# Designing a minibinder for RaiA

The surface in question lies on RaiA, a ribosome-associated translation inhibitor from Burkholderiales. Parts of two helices, two strands and the nearby loops form a patch that mixes hydrophobic, polar and charged side chains. The binder is a helical protein of 77 residues.

Target sequence: MQNSLQILFRDIPSSEAIDAEIRKRVAKLEKLCGDLMSCQVSVESEANHKTQGKLFRVRVDVTAPGTELVVDGSRTSNEDAYVAVRDSFDAMTRQVEEFVQRRRGDVKTHTA

Starting binder: GVRAALREAAERLRSPEGVEEARRILEDIVRRHPELEDELKIAFSPIYSLLKPGEFSPEEARERRALLRAELRALAQ

The predicted pose of the binder on its target:
Amino acid sequence: MQNSLQILFRDIPSSEAIDAEIRKRVAKLEKLCGDLMSCQVSVESEANHKTQGKLFRVRVDVTAPGTELVVDGSRTSNEDAYVAVRDSFDAMTRQVEEFVQRRRGDVKTHTA
Amino acid sequence: GVRAALREAAERLRSPEGVEEARRILEDIVRRHPELEDELKIAFSPIYSLLKPGEFSPEEARERRALLRAELRALAQ
Repeated sequence: MQNSLQILFRDIPSSEAIDAEIRKRVAKLEKLCGDLMSCQVSVESEANHKTQGKLFRVRVDVTAPGTELVVDGSRTSNEDAYVAVRDSFDAMTRQVEEFVQRRRGDVKTHTA
Repeated sequence: GVRAALREAAERLRSPEGVEEARRILEDIVRRHPELEDELKIAFSPIYSLLKPGEFSPEEARERRALLRAELRALAQ
């Protein structure tokens, strides 16, 4: 999956430190599920109307067999880009764990 | 200038007691140079969570200060 990882900084300058943090978090997802096929992560800023500063929004899209897992980042935006990354990847981790659990349990014997 | 202010903020980040002054320096850079806001805000962003009580353990906070300090020093080059 690292070979199919795309990290996009949308309308903001890239950050080597944030890029490295994202790559670390993607590696953790790969350890949870070896079947993940691709990942796109986008980092963008939004106006923070309360402080006239910026909120960072991190979207994570993961392609898995038969499905697409998405964290759009709207609930995990943060003035600290590291926290936005952490929180979006925590949410994606939960989705990947659910995907793994469903695949382990998807073989159901329907007995009448 | 901007480079000297970045270096000063990085020095303040050597200790947890310097985080508040580092924040003020960084915000002053952006206020005085609004054309740099997009370039600098992602790099500065860890300062805001370092000031929130309980956001990080002491070990995490030290790691985040070190990363921010390194980023500020690179920007000051």

Every structure and outcome here is a computer prediction, and none is a measurement. Each step makes one swap in the best design so far, called the reference, and compares the two. The first reference is the starting binder, which the model cannot place on the target with confidence.

## 1. P to A at position 46

Q: Does swapping P to A at position 46 make this a better binder?

A: No, it is predicted to be a worse one. The swap replaces a rigid proline ring in the binder's third helix with a methyl group. Alanine usually suits a helix better than proline, but that general preference brings no benefit here. Neither design has a reliable pose, so contacts cannot explain the result. The starting binder remains the reference.

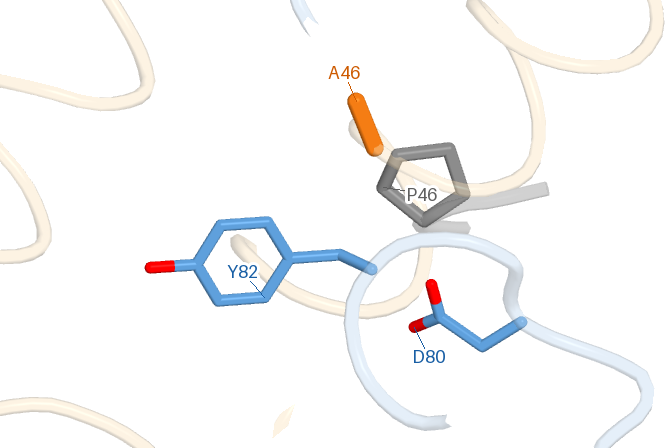
P to A at binder position 46 with target D80 and Y82, showing the old side chain in grey, the new one in orange and the target's residues in blue. Dashes in these pictures mark polar contacts in a single prediction; the text counts only contacts that most of the models share.

## 2. E to D at position 37

Q: How would you characterise the impact of E to D at position 37 on the bound state?

A: The bound state is predicted to be stabilised. The binder now has a credible pose, in which D37, in the third helix, forms a salt bridge with the target's loop residue K54. Aspartate keeps the negative charge of glutamate on a shorter, less flexible side chain, which may present it better to the lysine. With no trustworthy earlier pose for comparison, that reason is tentative. D37 is carried forward in the new reference.

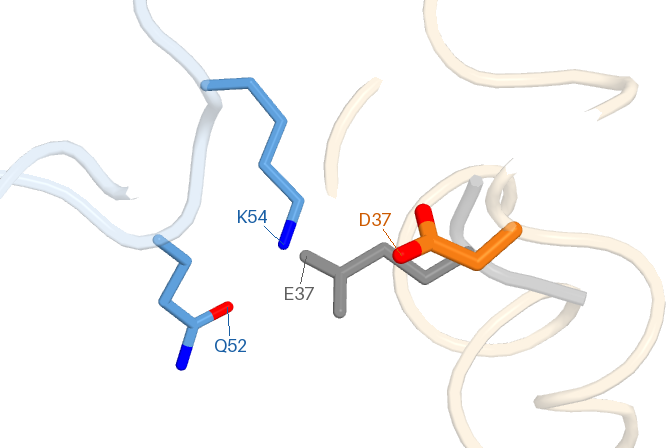
E to D at binder position 37, with target Q52 and K54.

## 3. S to W at position 45

Q: Is the variant with S to W at position 45 predicted to be the better binder?

A: No, it is predicted to be far worse. In the reference, binder S45 in the third helix rests against target F56 and D80 and hydrogen bonds to the backbone of target A81. With tryptophan, the model no longer settles on a pose. A serine that reaches the target's backbone probably sits in a tight space, with little room for a large double ring. S45 stays.

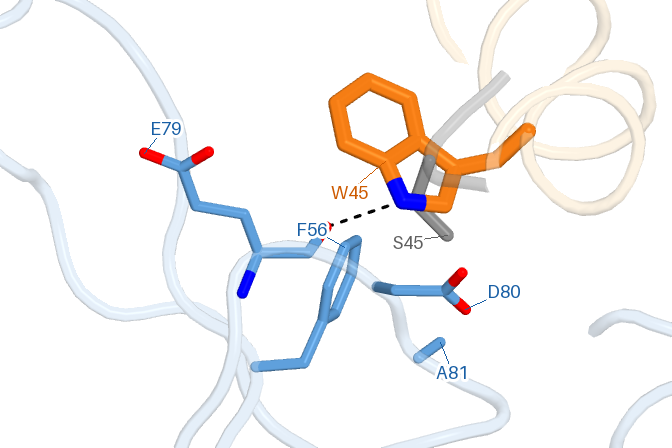
S to W at binder position 45, with target F56, E79, D80 and A81.

## 4. E to R at position 27

Q: Is binding to the target enhanced by E to R at position 27?

A: No, predicted binding is greatly diminished. Binder E27, in the second helix, lies against Q52 in a target loop, whereas the arginine variant has no dependable placement. The swap both lengthens the side chain and reverses its charge. Target K54 is in the same loop, so a positive charge may be unwelcome, although the contact with Q52 does not establish this. The reference is unchanged.

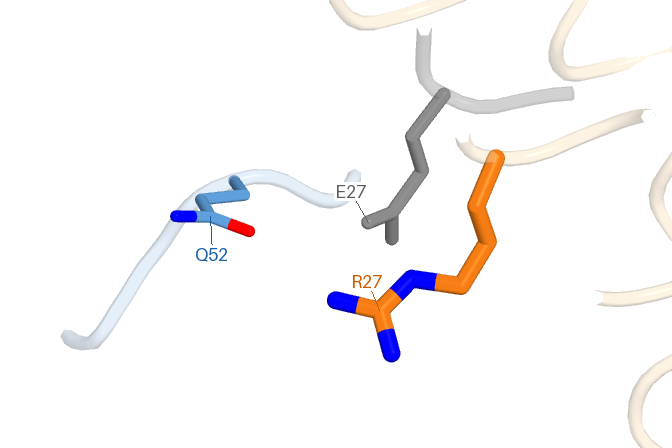
E to R at binder position 27, with target Q52.

## 5. K to R at position 52

Q: Does K to R at position 52 improve the binder?

A: No, the model predicts a much worse one. K52, in a binder loop, makes a salt bridge with target E79. Arginine keeps the positive charge, yet the pose becomes uncertain. Its broad, flat tip may fit less well than lysine's compact amino group, but the contacts do not account for so large a loss. K52 is retained.

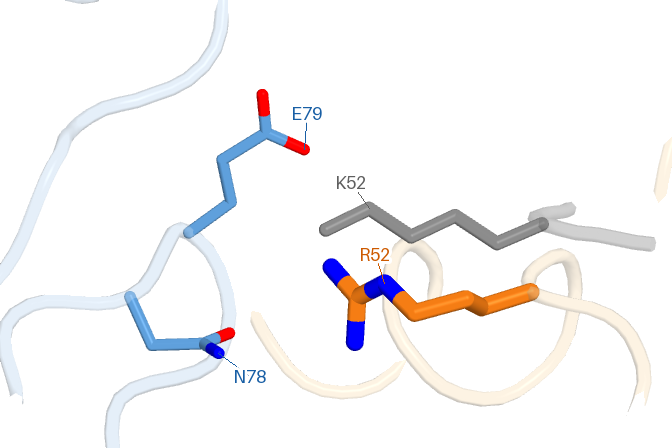
K to R at binder position 52, with target N78 and E79.

## 6. D to Y at position 38

Q: What does D to Y at position 38 do to the bound state?

A: It is predicted to destabilise it greatly. Binder D38, in the third helix, touches the target's loop residue P13. Tyrosine rings often stack well on proline, but this variant cannot be docked with confidence. The ring may be too bulky, and the swap also removes a negative charge next to binder D37, the partner of target K54. The reference keeps D38.

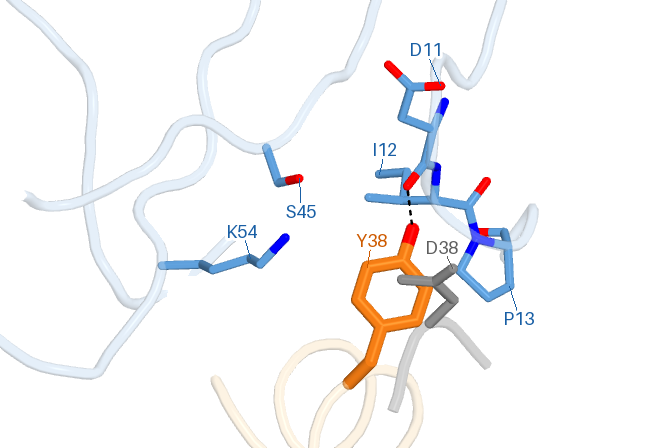
D to Y at binder position 38, with target D11, I12, P13, S45 and K54.

## 7. S to V at position 45

Q: Is the variant with S to V at position 45 expected to bind better?

A: No, it is expected to bind far worse. Binder S45 contacts target F56 and D80 and the backbone of A81, and with valine no clear pose emerges. Valine is much smaller than the tryptophan of step 3, but it is branched and likewise lacks a hydroxyl. Together, the two swaps suggest that this site needs a very small side chain, serine's hydrogen bond, or both. S45 stays.

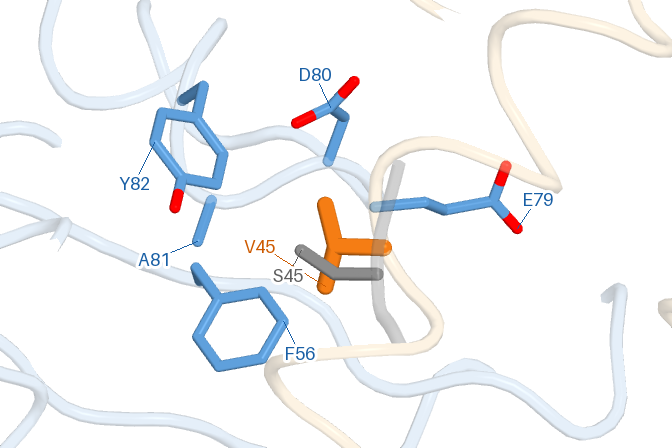
S to V at binder position 45, laid onto the reference pose, with target F56, E79, D80, A81 and Y82.

## 8. Y to R at position 48

Q: Does Y to R at position 48 enhance binding to the target?

A: No, modelled binding falls sharply. Binder Y48, in the third helix, lies across target G53 and E79. Arginine could in principle pair with that glutamate, but the variant's position on the target is unresolved. Glycine has no side chain and leaves its backbone exposed, so a flat ring may cover this spot better than a flexible, charged chain. Y48 is kept.

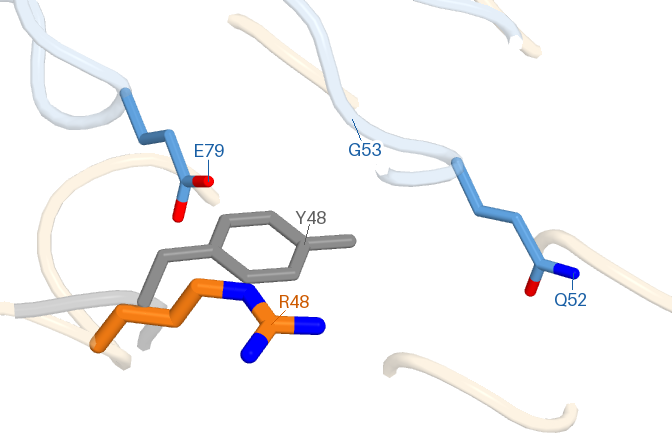
Y to R at binder position 48, with target Q52, G53 and E79.

## 9. I to F at position 42

Q: Does I to F at position 42 make for a better binder?

A: No, it makes a far worse one in the prediction. Binder I42, in the third helix, nestles into a largely hydrophobic patch formed by target F9, I12, S15, I18 and F56. Phenylalanine is also hydrophobic, yet confidence in the pose is lost. The likely problem is shape, since a wide, rigid ring may not fit where a branched aliphatic side chain does. The reference is unchanged.

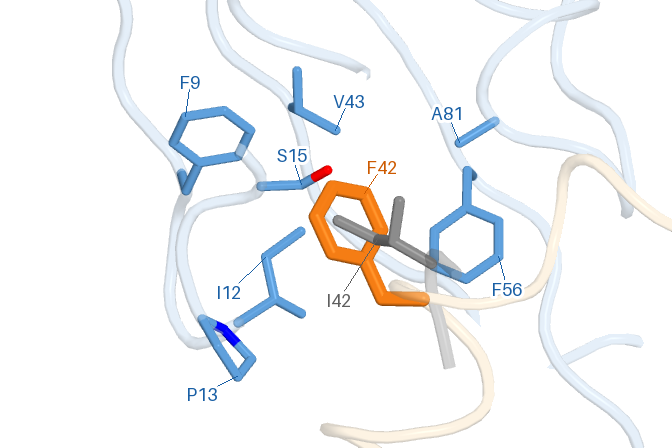
I to F at binder position 42, with target F9, I12, P13, S15, V43, F56 and A81.

## 10. Y to I at position 48

Q: How does Y to I at position 48 affect the bound state?

A: The bound state is strongly destabilised in the model. Binder Y48 covers target G53 and E79, while the isoleucine variant has no convincing pose. With arginine also faring badly in step 8, neither positive charge nor hydrophobicity alone seems enough. The site probably depends on tyrosine's flat ring, its hydroxyl, or both. Y48 remains.

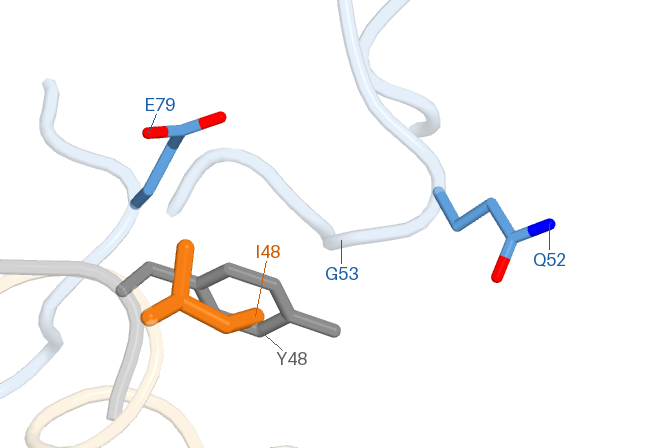
Y to I at binder position 48, laid onto the reference pose, with target Q52, G53 and E79.

## 11. K to A at position 41

Q: Is the variant with K to A at position 41 predicted to be the better binder?

A: Yes, it is predicted to be far better. Binder K41, in the third helix, touches target I12, K54 and F56 and hydrogen bonds to the target's own S45. Alanine keeps only the contact with K54, and binder D38 gains a salt bridge to that lysine.

The old arrangement puts two positively charged side chains together. Trimming the binder's lysine plausibly relieves repulsion and crowding, freeing target K54 to pair with D38. A side chain can touch the target extensively and still be a liability. A41 joins D37 in the new reference.

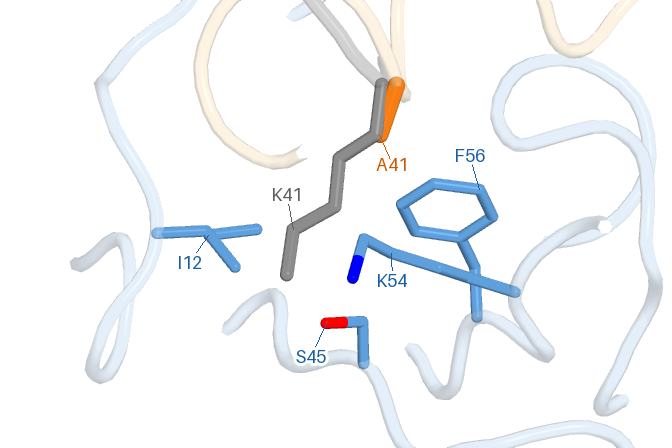
K to A at binder position 41, with target I12, S45, K54 and F56.

## 12. E to D at position 27

Q: Is binding enhanced by E to D at position 27?

A: No, predicted binding is diminished. Binder E27 reaches target Q52 from the second helix, but the shorter aspartate makes no lasting contact with the target. The charge is the same, so the loss probably comes from reach. Since the longer, positive arginine also does worse in step 4, glutamate may offer a useful combination of length and charge. E27 stays.

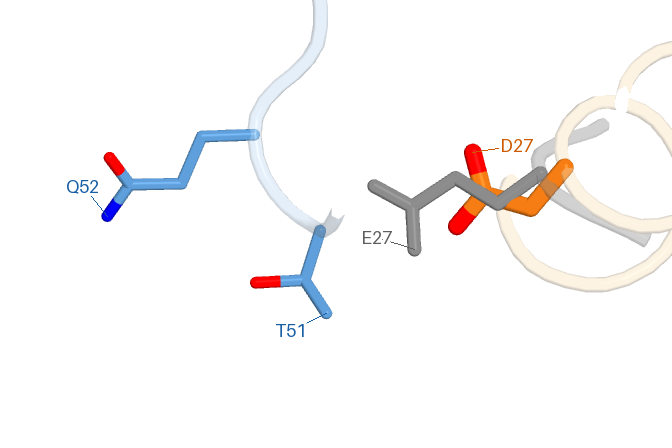
E to D at binder position 27, with target T51 and Q52.

## 13. R to H at position 64

Q: Does R to H at position 64 give a better binder?

A: Yes, the model predicts that it does. Binder R64, in the fourth helix, forms a salt bridge with target D80, and histidine replaces this with a hydrogen bond to the same residue. Elsewhere, binder L67 comes into contact with target Y82, while binder S45 loses its contact with target F56. The more compact histidine may let the fourth helix settle against Y82 while still giving D80 a polar partner. H64 is carried forward with D37 and A41.

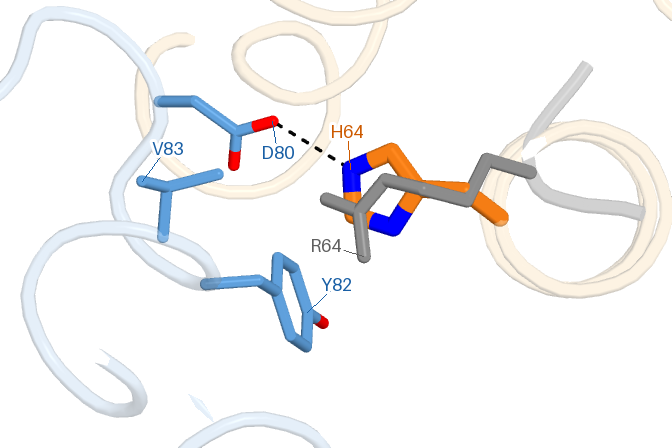
R to H at binder position 64, with target D80, Y82 and V83.

## 14. P to A at position 46

Q: With the present reference, what is the impact of P to A at position 46 on the bound state?

A: The bound state is predicted to be greatly destabilised. Binder P46 sits against the ring of target Y82, whereas alanine only grazes D80 and Y82. Binder Y48 also loses its contact with target E79, and binder E55 loses its salt bridge to target R86. New contacts, from binder F56 to target V83 and from binder E71 to target S15, do not appear to compensate.

Proline probably supplies both a surface for the tyrosine and a backbone shape that positions other binder residues, which would also fit the loss in step 1. P46 is kept.

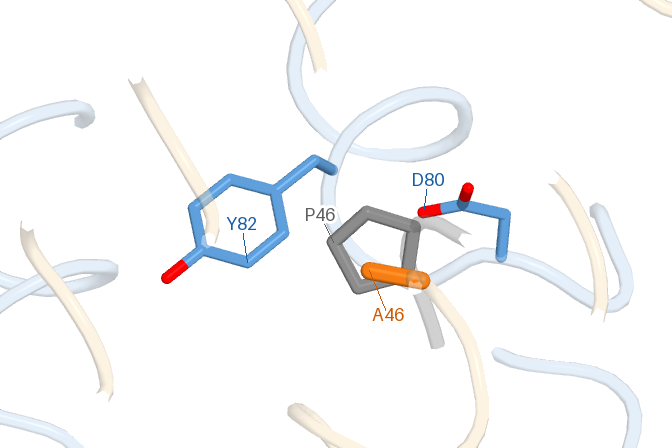
P to A at binder position 46, with target D80 and Y82.

## 15. L to A at position 67

Q: Is the variant with L to A at position 67 expected to be the better binder?

A: No, it is expected to be much worse. Binder L67 reaches from the fourth helix to target Y82, and alanine has no stable contact with the target. Binder S45 regains target F56 and binder E55 meets target V83, apparently without making up the loss. As in step 14, shrinking a nonpolar partner of Y82 is costly, which suggests that this ring needs to be well covered. L67 stays.

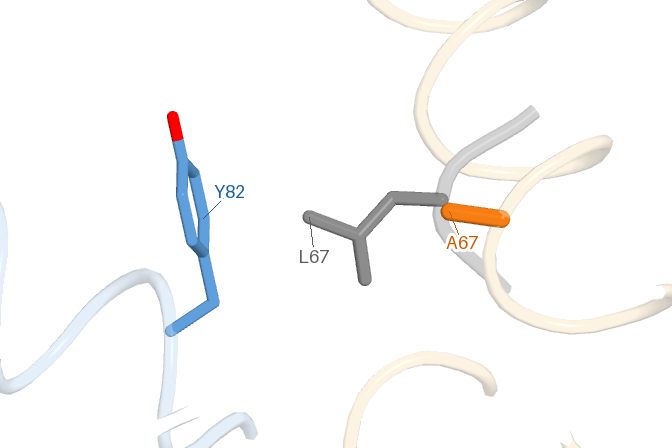
L to A at binder position 67, with target Y82.

## 16. A to S at position 74

Q: Does A to S at position 74 enhance binding to the target?

A: No, predicted binding is essentially unaltered. Neither side chain at this position in the binder's fourth helix holds a contact with the target, so the added hydroxyl probably has little to act on. A salt bridge appears elsewhere, between binder K52 and target E79, but brings no clear benefit. The reference keeps A74.

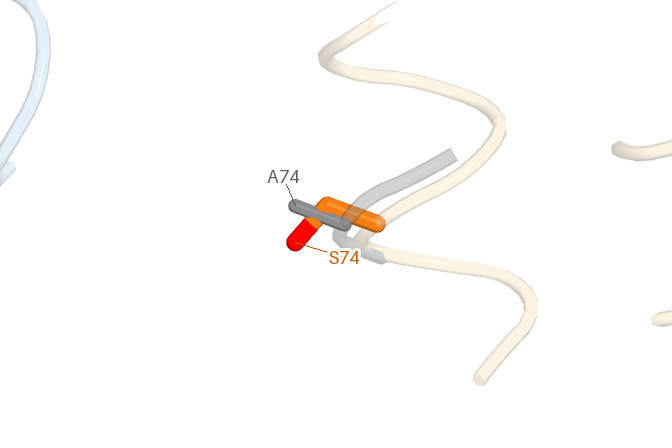
A to S at binder position 74, with no target residue close enough to be drawn.

## What this target wants from a binder

The best design is the reference from step 13, which carries E to D at position 37, K to A at position 41 and R to H at position 64. It is predicted to bind far better than the starting binder, and its modelled interface is confident.

Final binder: GVRAALREAAERLRSPEGVEEARRILEDIVRRHPELDDELAIAFSPIYSLLKPGEFSPEEAREHRALLRAELRALAQ

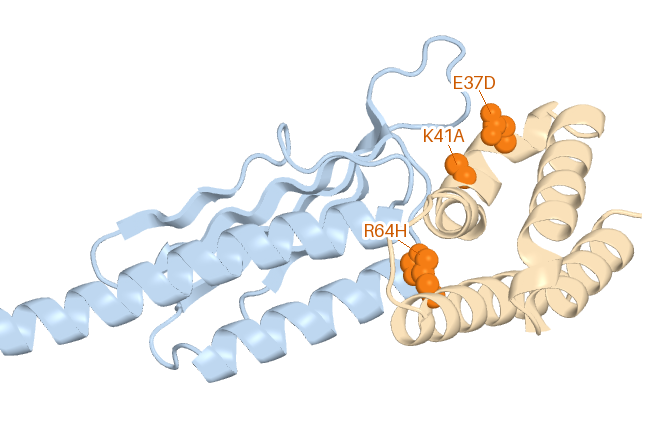
The whole final complex, with the target in pale blue, the binder in pale orange and the side chains that differ from the start as orange spheres.

The binder's third helix carries most of the interface. The predictions favour a branched hydrophobic side chain at binder I42, against target F9, S15, I18, F56 and A81. They favour a small hydroxyl at binder S45, bonded to the backbone of target A81, and tyrosine at binder position 48, covering target G53 and E79 and hydrogen bonding to the backbone of Q52.

Around target K54, the predictions favour acidic residues with a small, neutral neighbour. Binder D38 makes the final salt bridge, with A41 alongside. D37 helps when introduced, although it is not among the final contacts.

Target Y82 is best served by the nonpolar surfaces of binder P46 and L67. Target D80 takes hydrogen bonds from binder H64 and S49, and target R86 pairs with binder E55, though S49 and E55 are not tested by swaps. The predictions also favour keeping binder E27 and K52, where even swaps that preserve the charge do worse.

On the binder, the predictions argue against larger side chains at positions 38, 42 and 45, lysine at 41, arginine or isoleucine at 48, and trimming position 46 or 67 to alanine.